# An antibody Fv against Arabidopsis thioredoxin H5

The Fv covers a surface of *Arabidopsis thaliana* thioredoxin H5 built around the Trp-Cys-Pro-Pro-Cys active-site motif. Loops and helices there present a largely nonpolar patch, bordered by acidic and basic side chains. All structures and changes in binding described here are computed, and none has been checked by experiment.

Target sequence: AGEGEVIACHTLEVWNEKVKDANESKKLIVIDFTASWCPPCRFIAPVFAEMAKKFTNVVFFKIDVDELQAVAQEFKVEAMPTFVFMKEGNIIDRVVGAAKDEINEKLMKHGGLVASA

Starting Fv: VH: QVQLQQSGPRLVRPSQTLSLTCAISGDSISSSKVFWSWIRQSPSRGLEWLGRTYLFLSWKNDYAVSVKSRITVNPDTSRNQFTLQLNSVTPEDTALYYCARMGSKKDDGYLGFDYWGQGTLVTVSS VL: QSALTQPASVSGSPGQSITISCTGTSSDVVFLDFVSWYQQHPDKAPKVLLYEVSKRPSGVSSRFSGSKSGNTASLTISGLQAEDQADYHCSSFTLSNEVVFGGGTKLTVL

Co-folded model of the target and the binder:
């Protein structure tokens, strides 16, 4: 299951399957809601990928809001990028914008463990 | 062909509200992945983006930090136009005001400001 | 102070090539992958020449080309013509998705 990678979900079927598995594992989930029309989203994407390599006990997802508008609406995404933190089906936090330090703080707060290089 | 036609007063007194309208033809204000912006130009500051309105799930606005306490940009879907309101103006708000469209393409991002209004010179003076 | 820095003026002779630079300031960072360039003749609205660094809209001469290297985007005008005399502006997005413009460059054709 792509540990240390960002899982890109391009269809609703894949999203539903992957998020269900992740919630059942009881791991922290962080979802990057992104768009190709969003320059900060392109800036933060490699940073998010590096975070996935460091927080290996956290499931990292990426969703393009133009591909999965219904999912973005379900999570009440109103600006790009938005990072939603979820555990066991419950949204527990979010970060709006390409705020690297705030994302890292939330990962540490909710995830606990950091796997170094 | 997309055209943006501006209207509004050219003289505004200090402390009053500057109001401008941009009427759109050849496109819909509700087009997806399109930003409707106001930009102004003065000799001292050059081109300065003020803010935009756009439809993403619901109507959204983004405003430049320098003016966000005083600015409102509103869509008017029934008239296919959008407006600028800038409150509490001072002579420093004297500028040539433009409305502009920024379109986008999937996977390419944004096309830049591809259509501009004709410009409205607004003087803020007693 | 703009987050994008352009030279105040450049000049060239007909037939030559000239380059106008657009340099981002540091970590309050203008995202140079989305740099657009605009030409503005006196008393006219700006006209987009390039978007996303090097992409050219239909109807814009191939004499206008764009590139970026490091923290600097460049507009190159080849085969300089008298009608190229104008102001040139670069723009891009900030990390908060605001739009910023450079200070502009006056091009004089000698």
């Amino acid at each position: 299951a792509g540990e240390g990678e960002v899982i890109a979900c391009h269809t609703l079927e894949v999203w539903n399957e992957k998020v269900k598995d992740a919630n059942e594992s009881k791991k922290l989930i962080v979802i990057d809601f992104t768009a190709s029309w969003c320059p900060p989203c392109r800036f933060i994407a490699p940073v998010f990928a590096e975070m996935a390599k460091k927080f290996t006990n956290v499931v990292f997802f990426k969703i393009d809001v133009d591909e999965l508008q219904a999912v973005a609406q379900e999570f009440k995404v109103e600006a790009m990028p938005t990072f939603v933190f979820m555990k066991e089906g419950n949204i527990i936090d979010r970060v709006v914008g390409a705020a690297k330090d705030e994302i890292n703080e939330k990962l540490m707060k909710h995830g606990g463990l950091v796997a170094s290089a | 062909q997309v055209q943006l036609q501006q209207s509004g007063p050219r003289l505004v007194r200090p402390s009053q509200t500057l109001s401008l309208t941009c009427a759109i033809s050849g496109d819909s204000i509700s087009s997806s992945k399109v930003f409707w912006s106001w930009i102004r130009q003065s000799p001292s500051r050059g081109l300065e983006w003020l803010g935009r309105t756009y439809l993403f799930l619901s109507w959204k606005n983004d405003y430049a930090v320098s003016v966000k306490s005083r600015i409102t940009v509103n869509p008017d879907t029934s008239r296919n136009q959008f407006t600028l309101q800038l409150n509490s103006v001072t002579p420093e708000d004297t500028a040539l005001y433009y409305c502009a469209r920024m379109g986008s393409k999937k996977d390419d991002g944004y096309l830049g400001f591809d259509y501009w209004g004709q410009g409205t010179l607004v003087t803020v003076s007693s | 102070q703009s987050a994008l820095t352009q030279p105040a003026s450049v000049s060239g002779s007909p037939g030559q090539s000239i380059t106008i630079s657009c340099t981002g300031t540091s970590s309050d960072v203008v995202f140079l992958d989305f740099v657009s360039w605009y030409q503005q003749h006196p008393d006219k609205a700006p006209k987009v020449l390039l978007y996303e660094v090097s992409k050219r809209p239909s109807g814009v001469s191939s004499r206008f080309s764009g590139s970026k290297s490091g923290n600097t985007a460049s507009l190159t005008i080849s085969g300089l013509q008298a009608e190229d005399q104008a102001d040139y502006h670069c723009s891009s997005f900030t990390l908060s998705n605001e739009v910023v413009f450079g200070g502009g460059t006056k091009l004089t054709v000698l």

Residues are numbered sequentially along each chain, not by an antibody scheme. Each mutant is made from and compared with the template, the best design so far.

## The CDR3 loops and the target's prolines

The first mutant combines heavy-chain D107T with light-chain N97M and ranks about level with the starting template. Heavy-chain position 107 has no stable target contact as either Asp or Thr. Light-chain Asn97 rests on target Pro40, and the longer Met also reaches Pro39, but neither edit is kept.

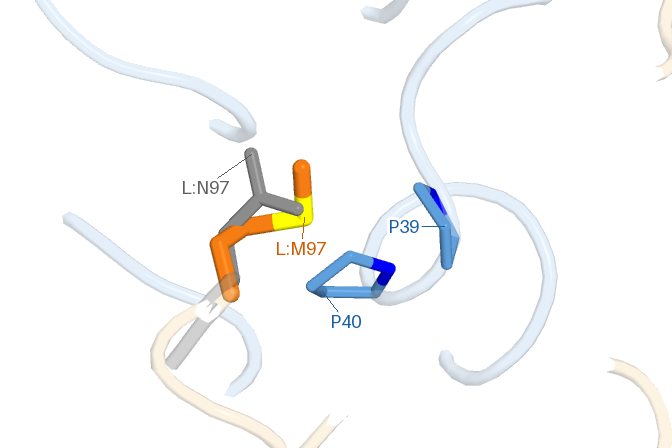
Light-chain N97M beside target Pro39 and Pro40, with the old side chain in gray, the new one in orange and target residues in blue. In every panel, a dashed line is a polar contact in that particular model; only those that persist from model to model count as bonds in the text.

Heavy-chain D107N leaves predicted affinity essentially unchanged. Asn removes the charge and, like Asp, forms no lasting contact, which suggests that this CDR-H3 side chain matters little. The template retains Asp.

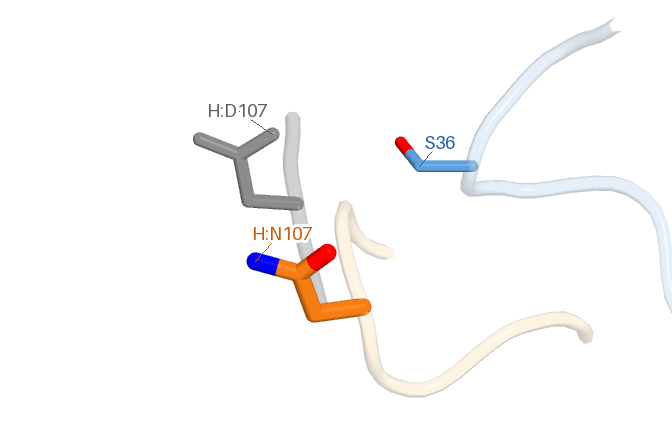
Heavy-chain D107N, with target Ser36.

Light-chain F93Y also ranks alongside the template and is not adopted. Both rings lie against target Pro39, and the added hydroxyl finds no new partner.

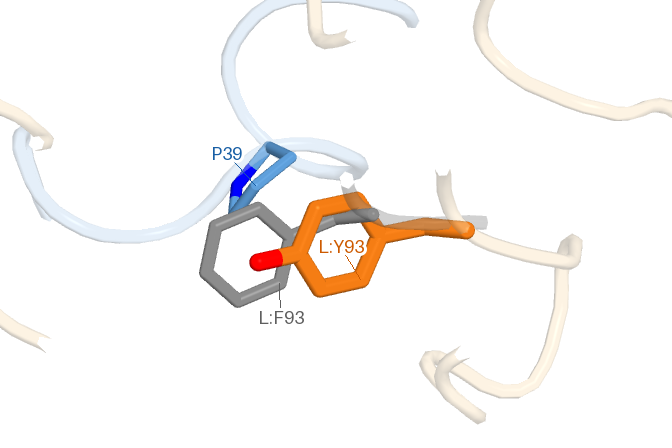
Light-chain F93Y, with target Pro39.

The mutant carrying heavy-chain L57F and light-chain N97W is predicted to bind more tightly. Heavy-chain Leu57 meets only target Gln73, whereas Phe extends along that helix to Gln69 and Ala72 as well. Light-chain Trp97 keeps the contact with target Pro40 and adds Trp37, Cys38, Pro39 and Met80. Elsewhere, heavy-chain Lys33 gains a salt bridge to target Asp66. The larger rings plausibly bury more surface, although their contributions cannot be separated. Both edits enter the template.

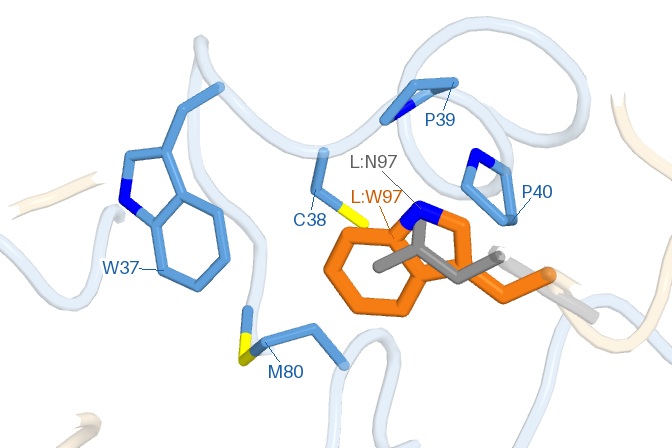
Light-chain N97W, with target Trp37, Cys38, Pro39, Pro40 and Met80.

## Heavy-chain rings around target Trp37

Heavy-chain F35L has little effect on the ranking. Phe35 touches target Trp37 and the smaller Leu loses that contact, so it appears dispensable here. The template is unchanged.

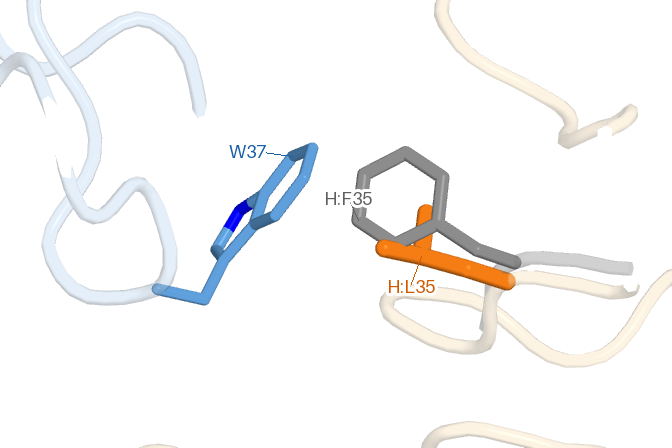
Heavy-chain F35L, with target Trp37.

Together, heavy-chain F56V and light-chain E52Y are expected to reduce affinity. Heavy-chain Phe56 sits among target Trp37, Val65, Val77, Glu78 and Met80, of which Val reaches only Trp37, although heavy-chain Phe57 picks up Val65. Light-chain Glu52 forms a salt bridge with target Arg42, which the uncharged Tyr merely grazes. Lost packing, lost charge pairing or both could be responsible, and the edits are discarded.

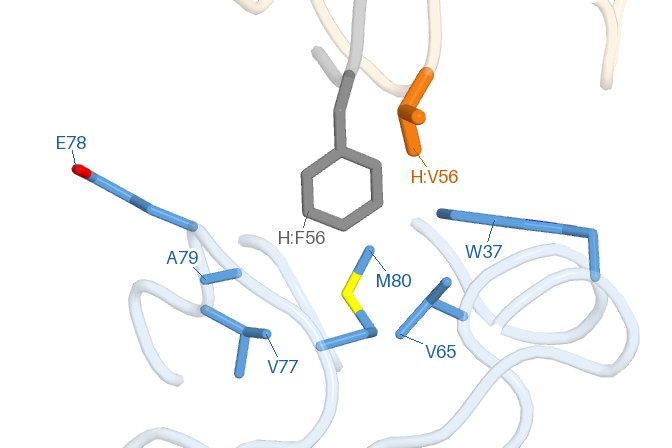
Heavy-chain F56V, with target Trp37, Val65, Val77, Glu78, Ala79 and Met80.

## Light-chain CDR1 and CDR3

With light-chain D28S, predicted binding stays about the same. Neither Asp nor Ser engages the target steadily from this CDR-L1 position, and Asp remains.

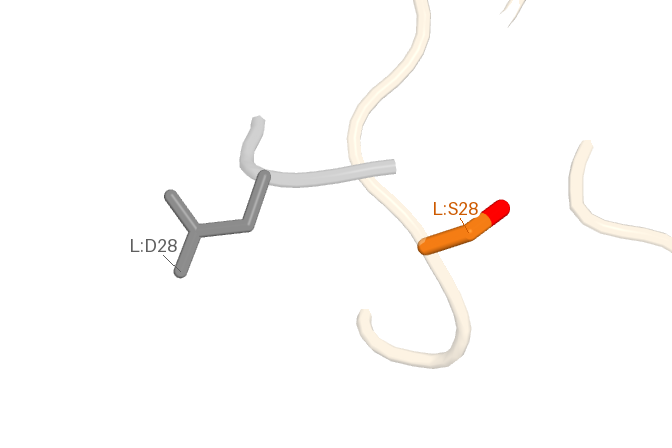
Light-chain D28S, with the old binder laid onto the new pose and no target residue near enough to draw.

A mutant with light-chain F34L and W97G ranks about the same as the template. Leu34 preserves the contacts of Phe with target Pro39 and Arg42. Gly97, however, gives up the broad footprint of Trp and only brushes target Pro40. The contacts do not explain why this loss is tolerated, and the result cautions against crediting the earlier gain to Trp97 alone. Neither edit is carried forward.

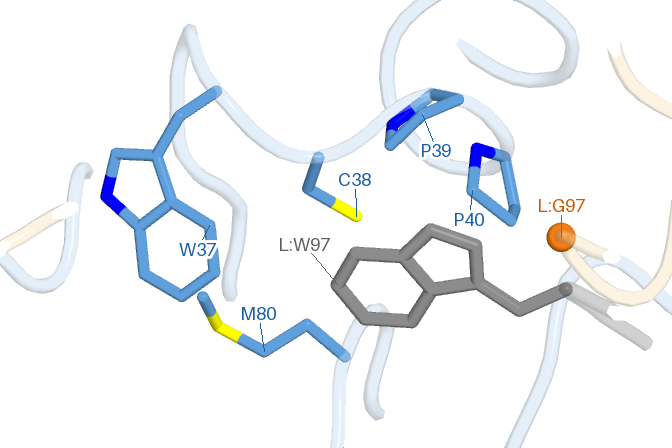
Light-chain W97G, with target Trp37, Cys38, Pro39, Pro40 and Met80.

Light-chain F31Y is predicted to be neutral. Phe31 covers target Pro39, Pro40 and Phe43, while Tyr contacts Arg42 and Phe43. The exchange of partners appears to be an even one, and the template keeps Phe.

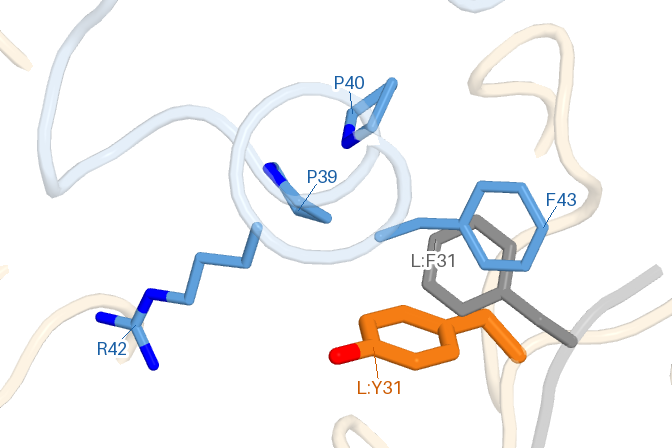
Light-chain F31Y, with target Pro39, Pro40, Arg42 and Phe43.

Pairing light-chain F31D with W97E gives a mutant predicted to bind more weakly. Asp31 retains only a glancing contact with target Phe43, and Glu97 meets only Pro40. The salt bridge from heavy-chain Lys33 to target Asp66 is also lost. Carboxylates are costly to strip of water and probably suit this nonpolar patch poorly, though neither edit is tested alone. Both are dropped.

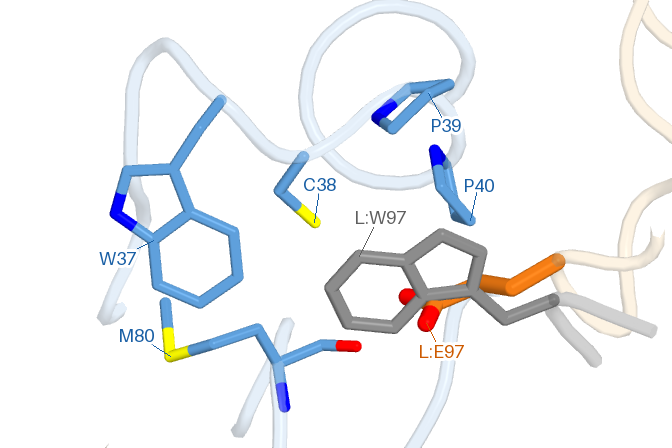
Light-chain W97E, with target Trp37, Cys38, Pro39, Pro40 and Met80.

Light-chain F31L ranks higher and becomes the new template. Leu touches target Pro39, Pro40 and Phe43 just as Phe does, so the contacts alone do not account for the gain. A smaller, branched hydrocarbon may fit this surface more comfortably than the flat ring of Phe or Tyr, while keeping the nonpolar character that Asp lacks.

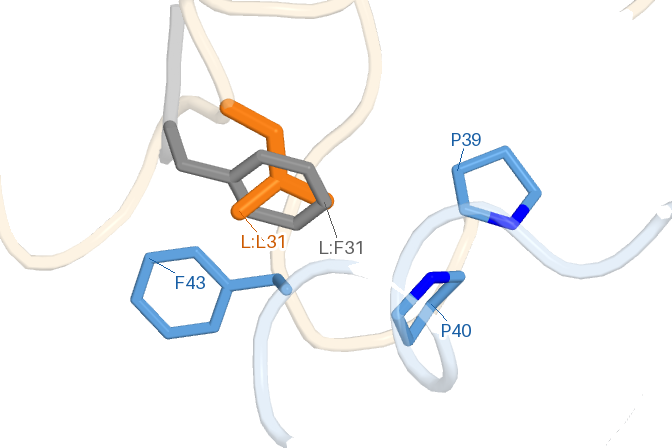
Light-chain F31L, with target Pro39, Pro40 and Phe43.

## Both chains at the active-site motif and its rim

Heavy-chain S32R and L111F are jointly expected to enhance affinity. Neither Ser32 nor Leu111 has a persistent target contact beforehand. Arg32, in CDR-H1, now forms a salt bridge with target Asp66, and Phe111, in CDR-H3, settles against target Trp37, Pro39 and Arg42. A long basic side chain suits the acidic rim and a ring suits the nonpolar center, so either or both may contribute. The template takes up both edits.

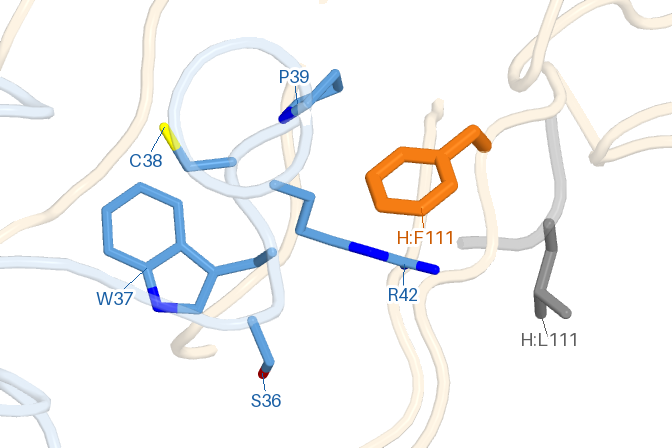
Heavy-chain L111F, with the old binder laid onto the new pose beside target Ser36, Trp37, Cys38, Pro39 and Arg42.

The double reversion, heavy-chain F111L with light-chain L31F, ranks lower. Heavy-chain Leu111 holds target Trp37 but loses Pro39 and Arg42. Light-chain Phe31 keeps target Phe43 but loses Pro39, and light-chain Trp97 no longer reaches target Cys38. Thinner coverage of Pro39 is a possible cause. Because the light-chain edit undoes an earlier gain, the result does not establish a separate benefit for heavy-chain Phe111. The template stands.

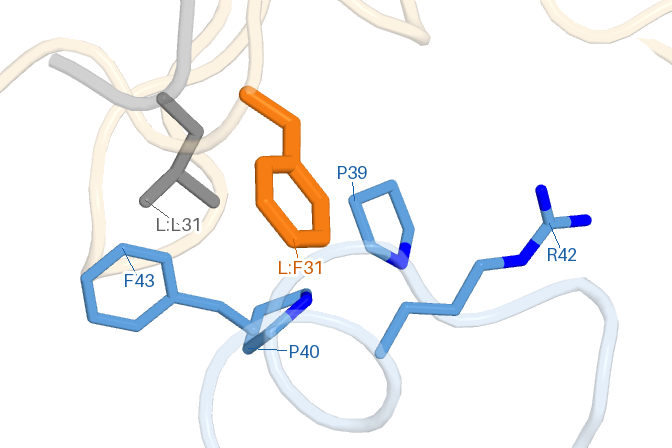
Light-chain L31F, with target Pro39, Pro40, Arg42 and Phe43.

On its own, light-chain F34L makes no appreciable difference to predicted binding. Leu stays on target Pro39 but this time loses Arg42, suggesting that packing against the arginine from this position adds little. Phe34 is retained.

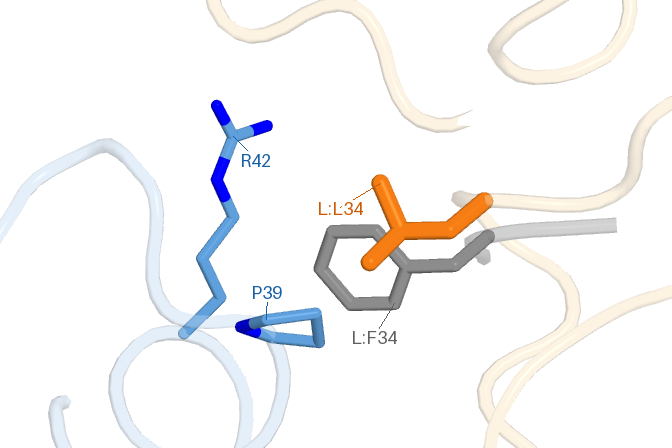
Light-chain F34L, with target Pro39 and Arg42.

The mutant with heavy-chain G109Y and light-chain W97I is predicted to bind far more weakly. Heavy-chain Gly109 scarcely reaches target Arg42, whereas Tyr lies against Ser36 and hydrogen-bonds to it. Light-chain Ile97 keeps target Pro40 but loses Trp37, Cys38 and Pro39. Heavy-chain Lys60 gains a salt bridge to target Glu78, while heavy-chain Lys33 loses its bridge to Asp66. Since Gly is tolerated at light-chain position 97 in an earlier template, the missing Trp may not be the whole cause, and a bulky replacement for Gly109 could also disturb CDR-H3. Both edits are rejected.

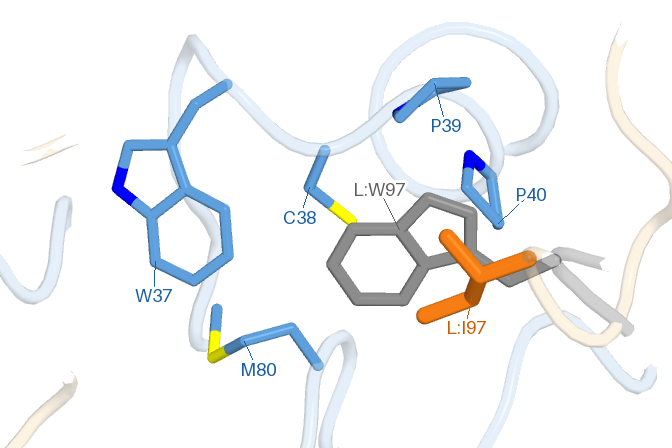
Light-chain W97I, with target Trp37, Cys38, Pro39, Pro40 and Met80.

Heavy-chain K33G combined with light-chain W97N is expected to reduce affinity sharply. Heavy-chain Lys33 lies against target Trp37 and pairs with Asp66, and Gly does neither. Light-chain Asn97 contacts only target Pro40. A salt bridge from heavy-chain Lys60 to target Glu78 again appears without making up the deficit. Losing contact with Trp37 from both chains, along with a charge pair, may explain the drop, but the share of each edit is unknown. Neither is kept.

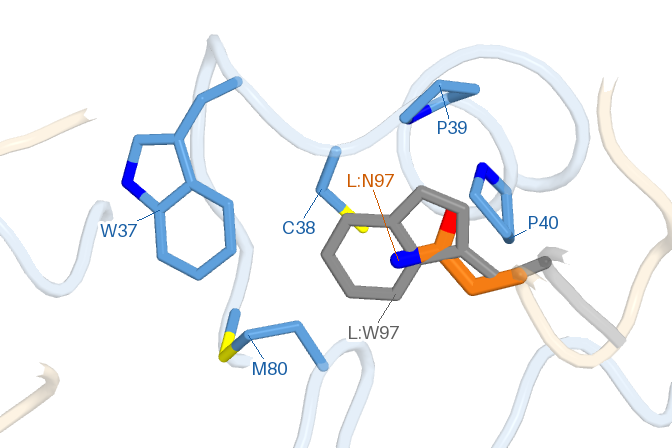
Light-chain W97N, with target Trp37, Cys38, Pro39, Pro40 and Met80.

## The whole interface

The best design carries heavy-chain S32R, L57F and L111F with light-chain F31L and N97W. It ranks far higher than the starting Fv, and its interface is modelled with confidence.

Final Fv: VH: QVQLQQSGPRLVRPSQTLSLTCAISGDSISSRKVFWSWIRQSPSRGLEWLGRTYLFFSWKNDYAVSVKSRITVNPDTSRNQFTLQLNSVTPEDTALYYCARMGSKKDDGYFGFDYWGQGTLVTVSS VL: QSALTQPASVSGSPGQSITISCTGTSSDVVLLDFVSWYQQHPDKAPKVLLYEVSKRPSGVSSRFSGSKSGNTASLTISGLQAEDQADYHCSSFTLSWEVVFGGGTKLTVL

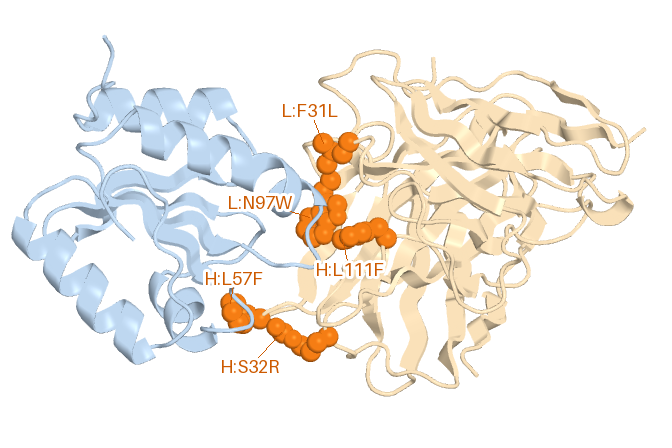
The final complex, with the target in pale blue, the binder in pale orange and side chains that differ from the start as orange spheres.

The predictions favor nonpolar coverage of target Trp37, Pro39, Pro40 and Phe43. The clearest preference is for Leu over an aromatic ring at light-chain position 31, the only gain traced to a single edit. Large rings at heavy-chain positions 56 and 111 and light-chain position 97 surround target Trp37, and heavy-chain Phe57 extends the interface along the helix bearing target Gln69 and Gln73. Support for these rings comes from paired edits, and light-chain Trp97 is dispensable in one mutant.

At the rim, the favored design has complementary charges: heavy-chain Arg32 and Lys33 against target Asp66, and light-chain Glu52 against target Arg42. Heavy-chain positions 35 and 107 and light-chain positions 28, 34 and 93 tolerate the edits tried without predicted benefit. The predictions argue against placing acidic side chains over the target's prolines, and against combinations that shrink a central ring while also giving up a salt bridge to target Asp66 or Arg42.